How does a small protein hold on to a surface that is part strand, part helix and thick with charge? A strand offers backbone groups that need hydrogen-bond partners, while the helical part of this site mixes long, positively charged arginines with nonpolar side chains. The surface belongs to a bacterial RelE/ParE family toxin from a type II toxin-antitoxin system, and the binder is a nanobody. All structures and binding effects here are computed with a model, not measured.

The toxin's sequence: MAWTIEYTDPAVKALRKLDRAQARRITAYIRELTGLDDPHQRGKGLTGPLAGLWRYRVGDYRIICDLNADRLAIIALTIEHRSQAYR

The starting nanobody: QVQLVESGGGLVQPGRSLRLSCAASGYTGVTADMAWYRQAPGKQRELVASIDVLGDTNYADSVKGRFTISRDNGKNTVYLQMNSLKPEDTAVYYCNVNGNSYWGQGTQVTVSS

In silico complex, binder last:
Amino acid sequence: MAWTIEYTDPAVKALRKLDRAQARRITAYIRELTGLDDPHQRGKGLTGPLAGLWRYRVGDYRIICDLNADRLAIIALTIEHRSQAYR
Amino acid sequence: QVQLVESGGGLVQPGRSLRLSCAASGYTGVTADMAWYRQAPGKQRELVASIDVLGDTNYADSVKGRFTISRDNGKNTVYLQMNSLKPEDTAVYYCNVNGNSYWGQGTQVTVSS
């Protein structure tokens, strides 16, 4: 059973605001995660208010994901530039 | 549960067109990468076309310039426009969420004079 990829409406909106080359780098990275035995092998678990979520970095962007093991789904929730006020 | 329902197949003469549709349920509020595959009798299932969340497409060499994959924005529906059909396009056509092991019934396309 392989992991699938889903993008929420906020994540899609964020991708559409990026230049196409940057958006492609992000979607390519997320696609590569499905080739891992476990997508938790990369990225970092978040703490505090976002505990339980996972973060990946692609260039200057971070991608916040819900890694749903019950459905084997990588759910991209938000995509943010690293220059956000709270790092 | 996820369900994939393909439709739009049929029997047509060479050179004619068909448009296939796929309704994917279970994906409310999300967008997934989608693809069309086909399987002719005695052959392995092969990728025909794919479309990602950005709308970027990819095609098998045998269908480039003749087939077009598209999706409705905000809907879990994808299409395959098949123009200039040839007898070698005869197959059962399946849609799939990229990376998913679930397959629907498919829709038969037969191109014959």

Residues are numbered sequentially along each chain, without an antibody numbering scheme. At the start, the nanobody's CDR1 loop lies along the toxin's strand from Glu6 to Thr8, CDR2 faces the helices, and CDR3 touches toxin Thr4. Each mutant is made from and compared with the reference, the best design so far.

The first mutant changes Thr31 to His and Val53 to Ser, and computed binding goes down sharply. In the reference, Thr31 pairs its backbone with that of toxin Tyr7, while Val53 rests against the same tyrosine. The mutant cannot be placed reliably on the toxin. Disturbing both neighbours of Tyr7 may be too much, but their effects cannot be separated.

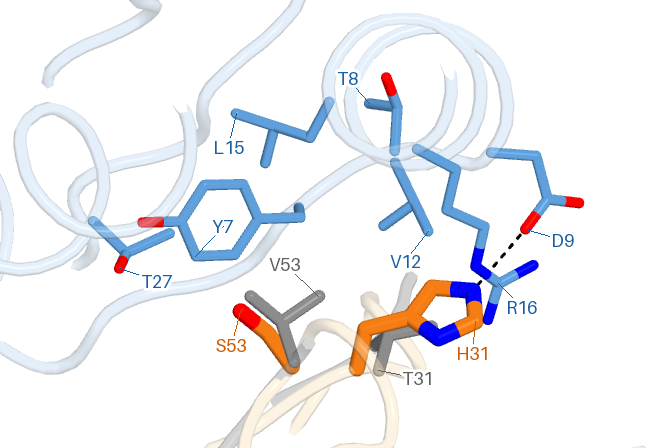
Thr31 to His and Val53 to Ser, with old side chains in gray, new ones in orange and toxin residues, including Tyr7, Val12 and Leu15, in blue. These views use one predicted model apiece and draw its polar contacts as dashes; the discussion ignores those that don't recur across predictions.

Changing Val30 to Thr and Ala32 to Tyr is predicted to boost binding. Thr30 keeps the valine's packing against toxin Glu6, Tyr7 and Thr8 and adds a hydrogen bond to Glu6. Where Ala32 only grazed toxin Ile5, Tyr32 lies against Glu6 and also hydrogen-bonds to it. Fuller coverage of the strand plausibly helps, and both mutations enter the reference.

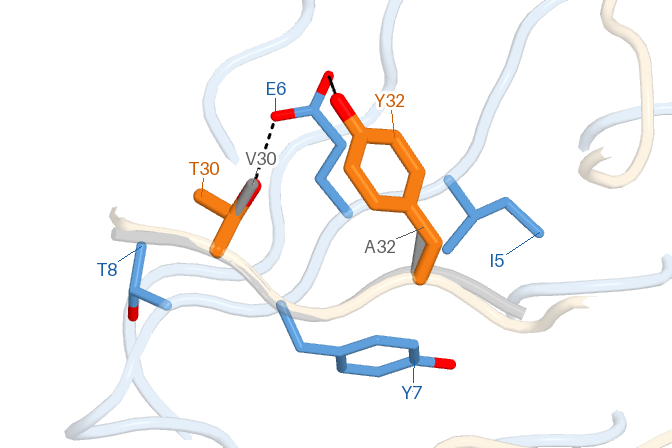
Val30 to Thr and Ala32 to Tyr, beside toxin Ile5, Glu6, Tyr7 and Thr8.

With Gly55 to Asp and Asn98 to His, computed binding goes up. Gly55 merely brushed toxin Arg20, whereas Asp55 brings a negative charge and forms a salt bridge with toxin Arg16. In CDR3, the asparagine's faint contacts give way to a histidine that fits against toxin Ile5, Arg31 and Thr34 and hydrogen-bonds to Thr34. Either could explain the gain, and both are kept.

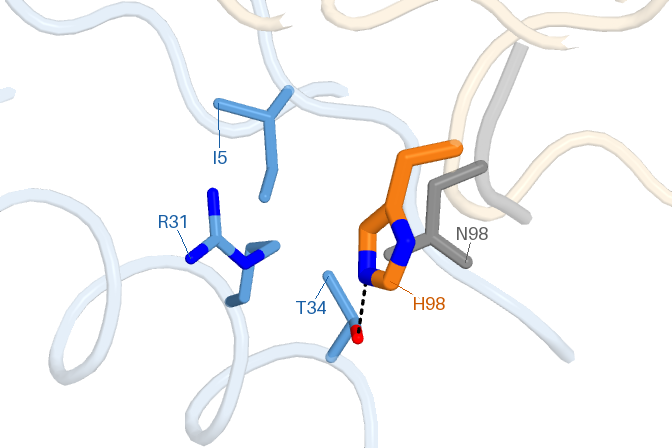
Asn98 to His, with toxin Ile5, Arg31 and Thr34.

Val53 to Ile, together with Gly99 to Leu, is predicted to diminish binding. Ile53 stays on toxin Tyr7, trades Val12 for Thr27 and makes a backbone hydrogen bond to toxin Arg16. Gly99 sat lightly against the toxin's N-terminal end, and Leu99 finds no lasting partner. The contacts do not clearly explain the loss, though CDR3 may need glycine's flexibility. The reference stays.

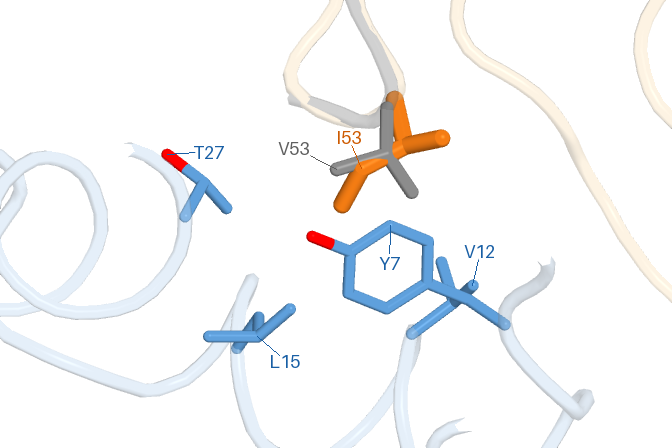
Val53 to Ile, among toxin Tyr7, Val12, Leu15 and Thr27.

Mutating Ser101 to Asn leaves computed binding about the same. The serine has no stable contact with the toxin, and the asparagine only just reaches its Ala2. Swapping small polar residues at the rim seems to matter little, and the reference keeps serine.

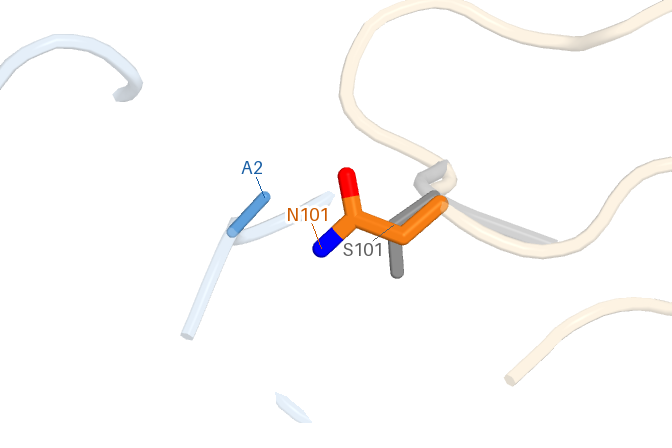
Ser101 to Asn, near toxin Ala2.

When Tyr32 goes to Asn and Asn100 to Ala, computed binding goes down. Asn32 hydrogen-bonds to the backbone of toxin Ile5 but gives up the ring's packing on Glu6. Ala100 barely reaches toxin Thr4, on which the asparagine rested. Both side chains shrink, and the new hydrogen bond apparently does not repay the lost packing.

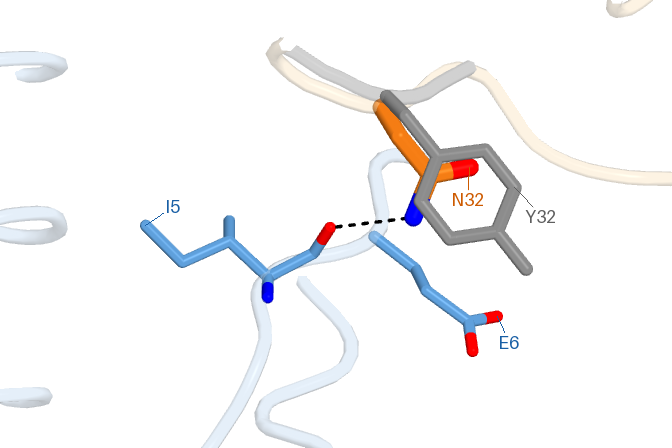
Tyr32 to Asn, with toxin Ile5 and Glu6.

The mutant carrying Gly29 to Met and Asp33 to Leu is predicted to diminish binding severely. Gly29 lay just within reach of toxin Asp9, and Asp33 formed a salt bridge with toxin Arg31. No trustworthy bound arrangement emerges for the mutant. Leucine cannot replace the charge and methionine may crowd the strand, so either could be responsible.

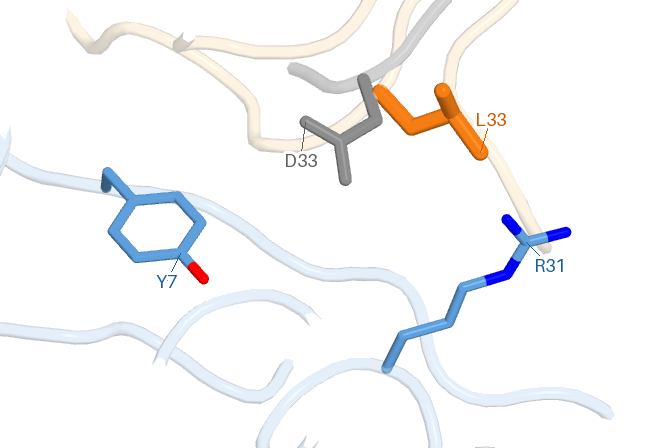
Asp33 to Leu, with toxin Tyr7 and Arg31.

Next come Asp52 to Phe and Asp55 to Ala, and computed binding falls. Asp52, only loosely touching toxin Thr27 and Arg31 in this reference, becomes a ring that leans on Arg31. Ala55 loses the salt bridge to toxin Arg16. Nearby, the nanobody's Leu54 and Asp56 lose their bonds to toxin Arg20, and Leu54 leaves toxin Thr27. Removing negative charge opposite these arginines seems to loosen much of CDR2.

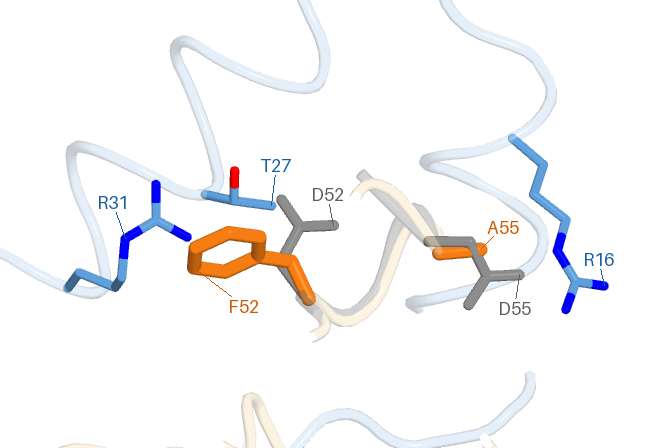
Asp52 to Phe and Asp55 to Ala, with toxin Arg16, Thr27 and Arg31.

On its own, Thr30 to Ile is predicted to boost binding. Isoleucine gives up the hydrogen bond to toxin Glu6 and the contact with Tyr7, but still lies against Glu6 and Thr8. Meanwhile, the nanobody's Gly29 gains a backbone-to-backbone hydrogen bond with toxin Asp9, and its Tyr27 settles on toxin Arg71. A nonpolar side chain here may seat the loop better along the strand. This mutant becomes the reference.

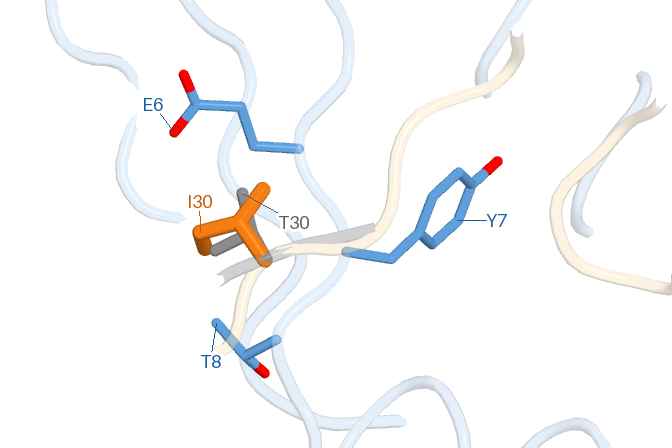
Thr30 to Ile, beside toxin Glu6, Tyr7 and Thr8.

Changing Leu54 to Tyr sends computed binding down. Leucine nestles among toxin Leu15, Ala23, Arg24 and Thr27, with its backbone bonded to Arg20. Tyrosine keeps much of that packing and hydrogen-bonds to Thr27 and the Arg24 backbone, but the Arg20 bond disappears. The nanobody's Val53 also leaves toxin Val12, and its His98 loses a hydrogen bond to toxin Arg31. The ring may be too bulky to fit without displacing its neighbours.

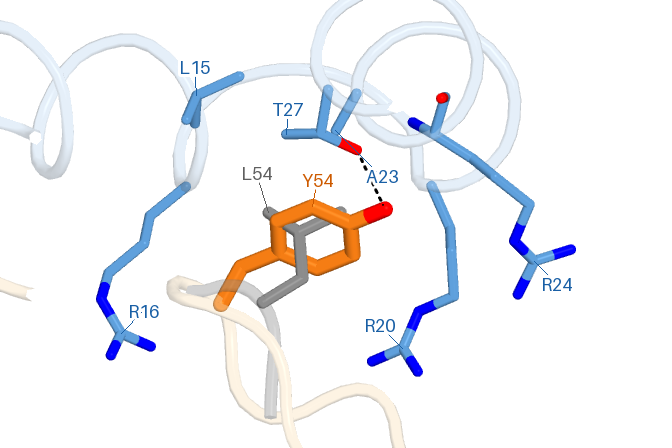
Leu54 to Tyr, among toxin Leu15, Arg20, Ala23, Arg24 and Thr27.

Reverting His98 to Asn makes no appreciable difference to computed binding. The histidine's packing and its hydrogen bonds to toxin Arg31 and Thr34 fade to light contact, while the nanobody's Asp52 picks up a salt bridge with Arg31, perhaps in compensation. This suggests that Asp55 supplied most of the gain when it arrived with His98. The reference retains histidine.

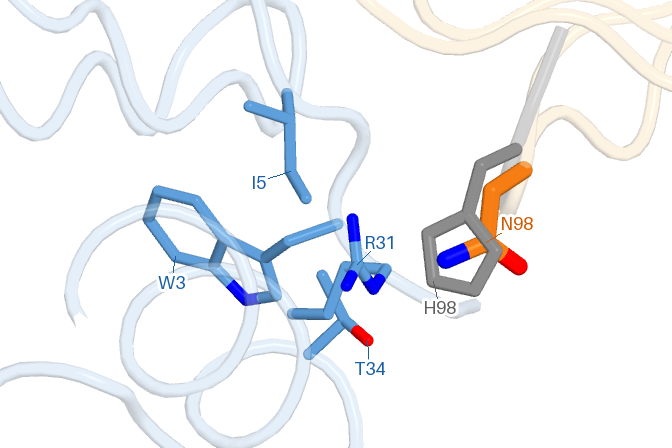
His98 to Asn, with toxin Trp3, Ile5, Arg31 and Thr34.

Combining Leu54 to Ser with Asp55 to Ile is predicted to diminish binding. Of the leucine's broad contact with the helices, serine retains only a touch on toxin Ala23. Ile55 skims toxin Arg20 and cannot form the salt bridge to Arg16. Nonpolar packing and charge pairing vanish together, and both losses probably contribute.

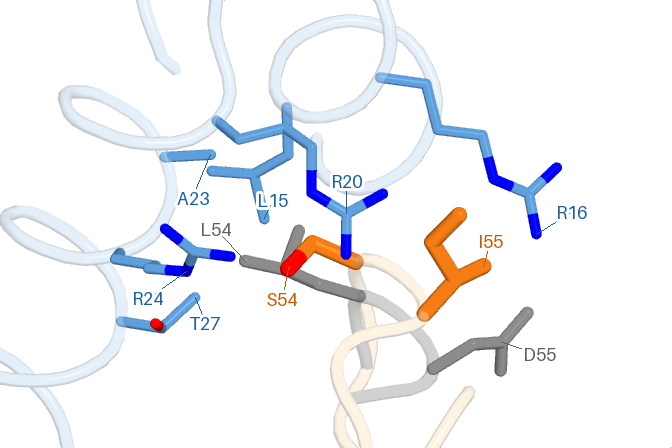
Leu54 to Ser and Asp55 to Ile, with toxin Leu15, Arg16, Arg20 and Ala23.

After a change of His98 to Val, computed binding holds roughly steady. Valine drops the histidine's contacts and only grazes toxin Thr4, against which the nanobody's Val97 now rests. Toxin Arg31 switches its salt bridge from the nanobody's Asp33 to Asp52. The arginine still has an acidic partner, which may explain the tolerance, and the reference is unchanged.

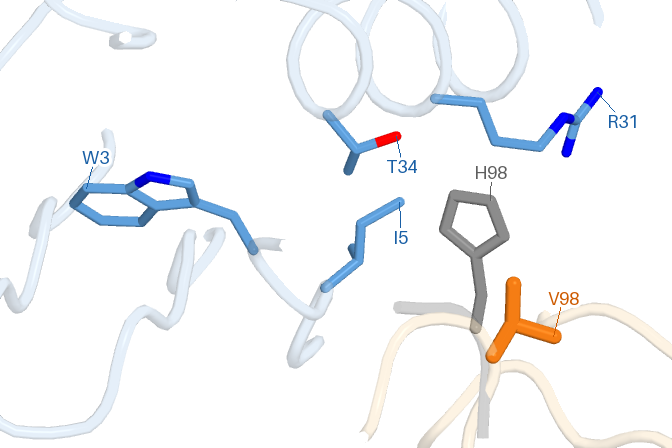
His98 to Val, with toxin Trp3, Ile5, Arg31 and Thr34.

Ile30 to Val, paired with Val53 to Ile, is predicted to leave binding much as it is. Val30 lies on toxin Glu6 and Tyr7 instead of Glu6 and Thr8. Ile53 keeps toxin Tyr7, exchanges Val12 for Leu15 and Thr27, and bonds through its backbone to Arg16. Both positions may accept either branched side chain, although opposing effects could be cancelling. Neither mutation is kept.

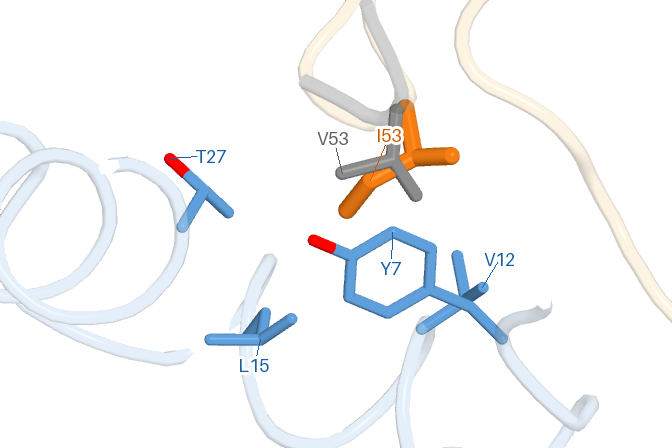
Val53 to Ile, with toxin Tyr7, Val12, Leu15 and Thr27.

With Tyr32 to Pro and His98 to Asn, computed binding drops steeply. Pro32 meets toxin Ile5 instead of Glu6, Asn98 has no lasting contact, and the whole nanobody shifts. Its Gly29 loses the backbone bond to toxin Asp9, and its Tyr27 and Thr28 replace Ile30 at toxin Glu6. Since His98 to Asn alone is about neutral, proline is the likely cause, perhaps because its rigid ring distorts CDR1.

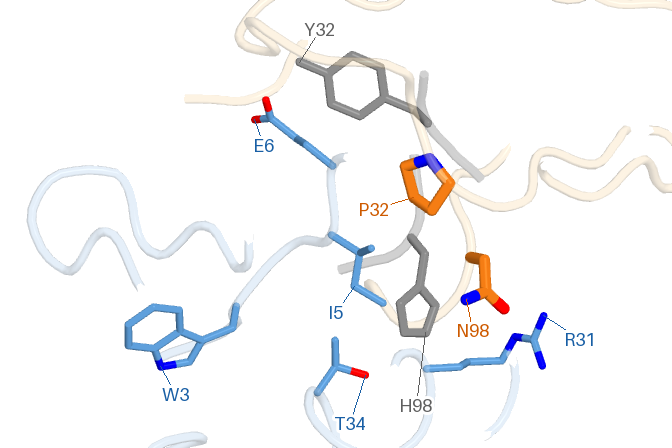
Tyr32 to Pro and His98 to Asn, with toxin Ile5, Glu6, Arg31 and Thr34.

Putting Ile30 to Thr alongside His98 to Asn is predicted to diminish binding. Thr30 regains its hydrogen bond to toxin Glu6, but the backbone bond between the nanobody's Gly29 and toxin Asp9 goes. Asn98 again makes only faint contacts. As that mutation is tolerated alone, the loss points to position 30, where a hydroxyl seems less useful than a nonpolar group.

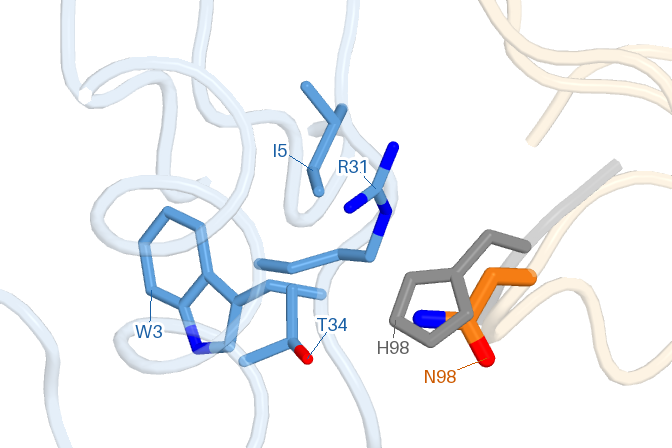
His98 to Asn, near toxin Trp3, Ile5, Arg31 and Thr34.

For Tyr27 to Gln with His98 to Gln, computed binding is essentially unchanged. Gln27 rests on toxin Arg71 as the tyrosine did. Gln98 preserves the packing on toxin Arg31 and the hydrogen bond to Thr34, and the nanobody's Asp52 gains a salt bridge to Arg31. Glutamine appears an adequate stand-in at both sites, but the reference stays.

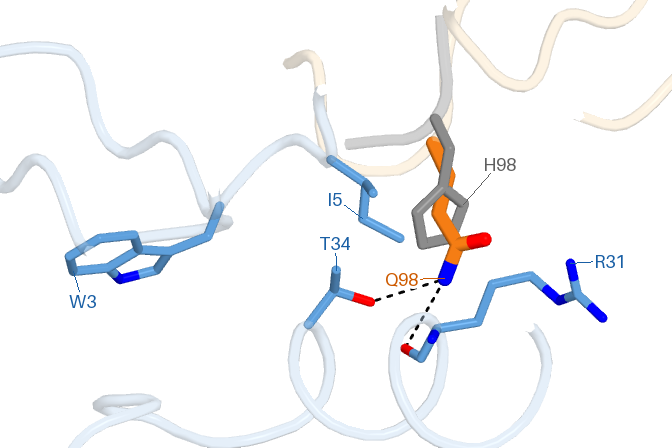
His98 to Gln, with toxin Trp3, Ile5, Arg31 and Thr34.

Mutating Asp33 to Tyr is predicted to diminish binding greatly. The salt bridge to toxin Arg31 is lost, and the tyrosine finds no stable partner. CDR1 rearranges too: its Tyr27 moves from toxin Arg71 to Glu6, Gly29 parts from toxin Asp9, and Ile30 comes off Glu6. Lost charge, added bulk or both seem to unseat the loop.

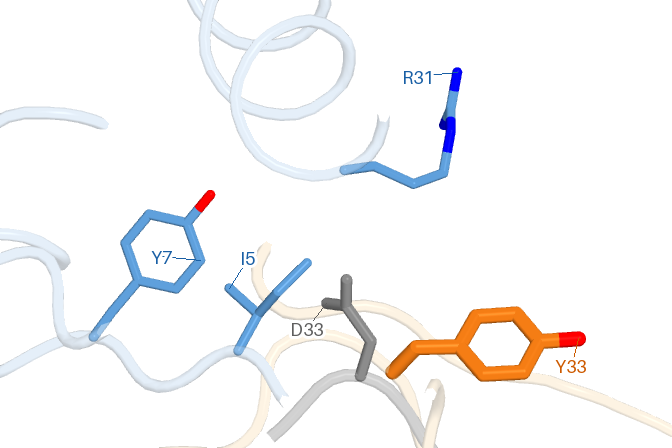
Asp33 to Tyr, with toxin Ile5, Tyr7 and Arg31.

The best design overall differs from the start by Val30 to Ile, Ala32 to Tyr, Gly55 to Asp and Asn98 to His. Its predicted binding is far better than the starting nanobody's, and its interface is modelled with confidence, including a salt bridge from framework Lys75 to toxin Asp9.

Its sequence: QVQLVESGGGLVQPGRSLRLSCAASGYTGITYDMAWYRQAPGKQRELVASIDVLDDTNYADSVKGRFTISRDNGKNTVYLQMNSLKPEDTAVYYCNVHGNSYWGQGTQVTVSS

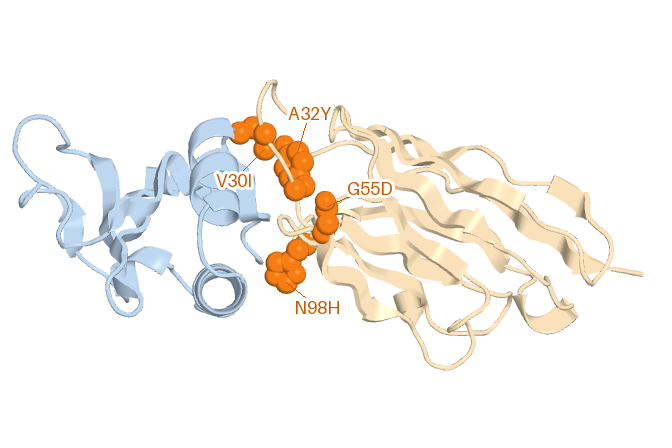
The whole final complex, with the toxin in pale blue, the nanobody in pale orange and the side chains that differ from the start as orange spheres.

Along the toxin's strand, the predictions favor a CDR1 whose backbone pairs with the target's, through Gly29 to toxin Asp9 and Thr31 to toxin Tyr7. They prefer a branched nonpolar residue at nanobody position 30, with isoleucine ahead of threonine. Tyrosine at 32 covers toxin Glu6 and appears useful, although it is only ever changed alongside another residue.

Against the helices, the predictions favor small acids facing arginines: nanobody Asp33 for toxin Arg31, Asp55 for Arg16, and the untested Asp56 for Arg20 and Arg24. Between these charges belong medium-sized nonpolar side chains, valine or perhaps isoleucine at nanobody position 53 and leucine at 54. Position 98 accepts several kinds of residue despite the histidine's extensive contacts, and 101 takes serine or asparagine.

The changes to avoid, by these predictions, are a bulky uncharged residue at 33, proline at 32, tyrosine at 54 and stripping CDR2 of its acids or its nonpolar packing. An extra side-chain hydrogen bond is not expected to help if it costs the surrounding loop its fit.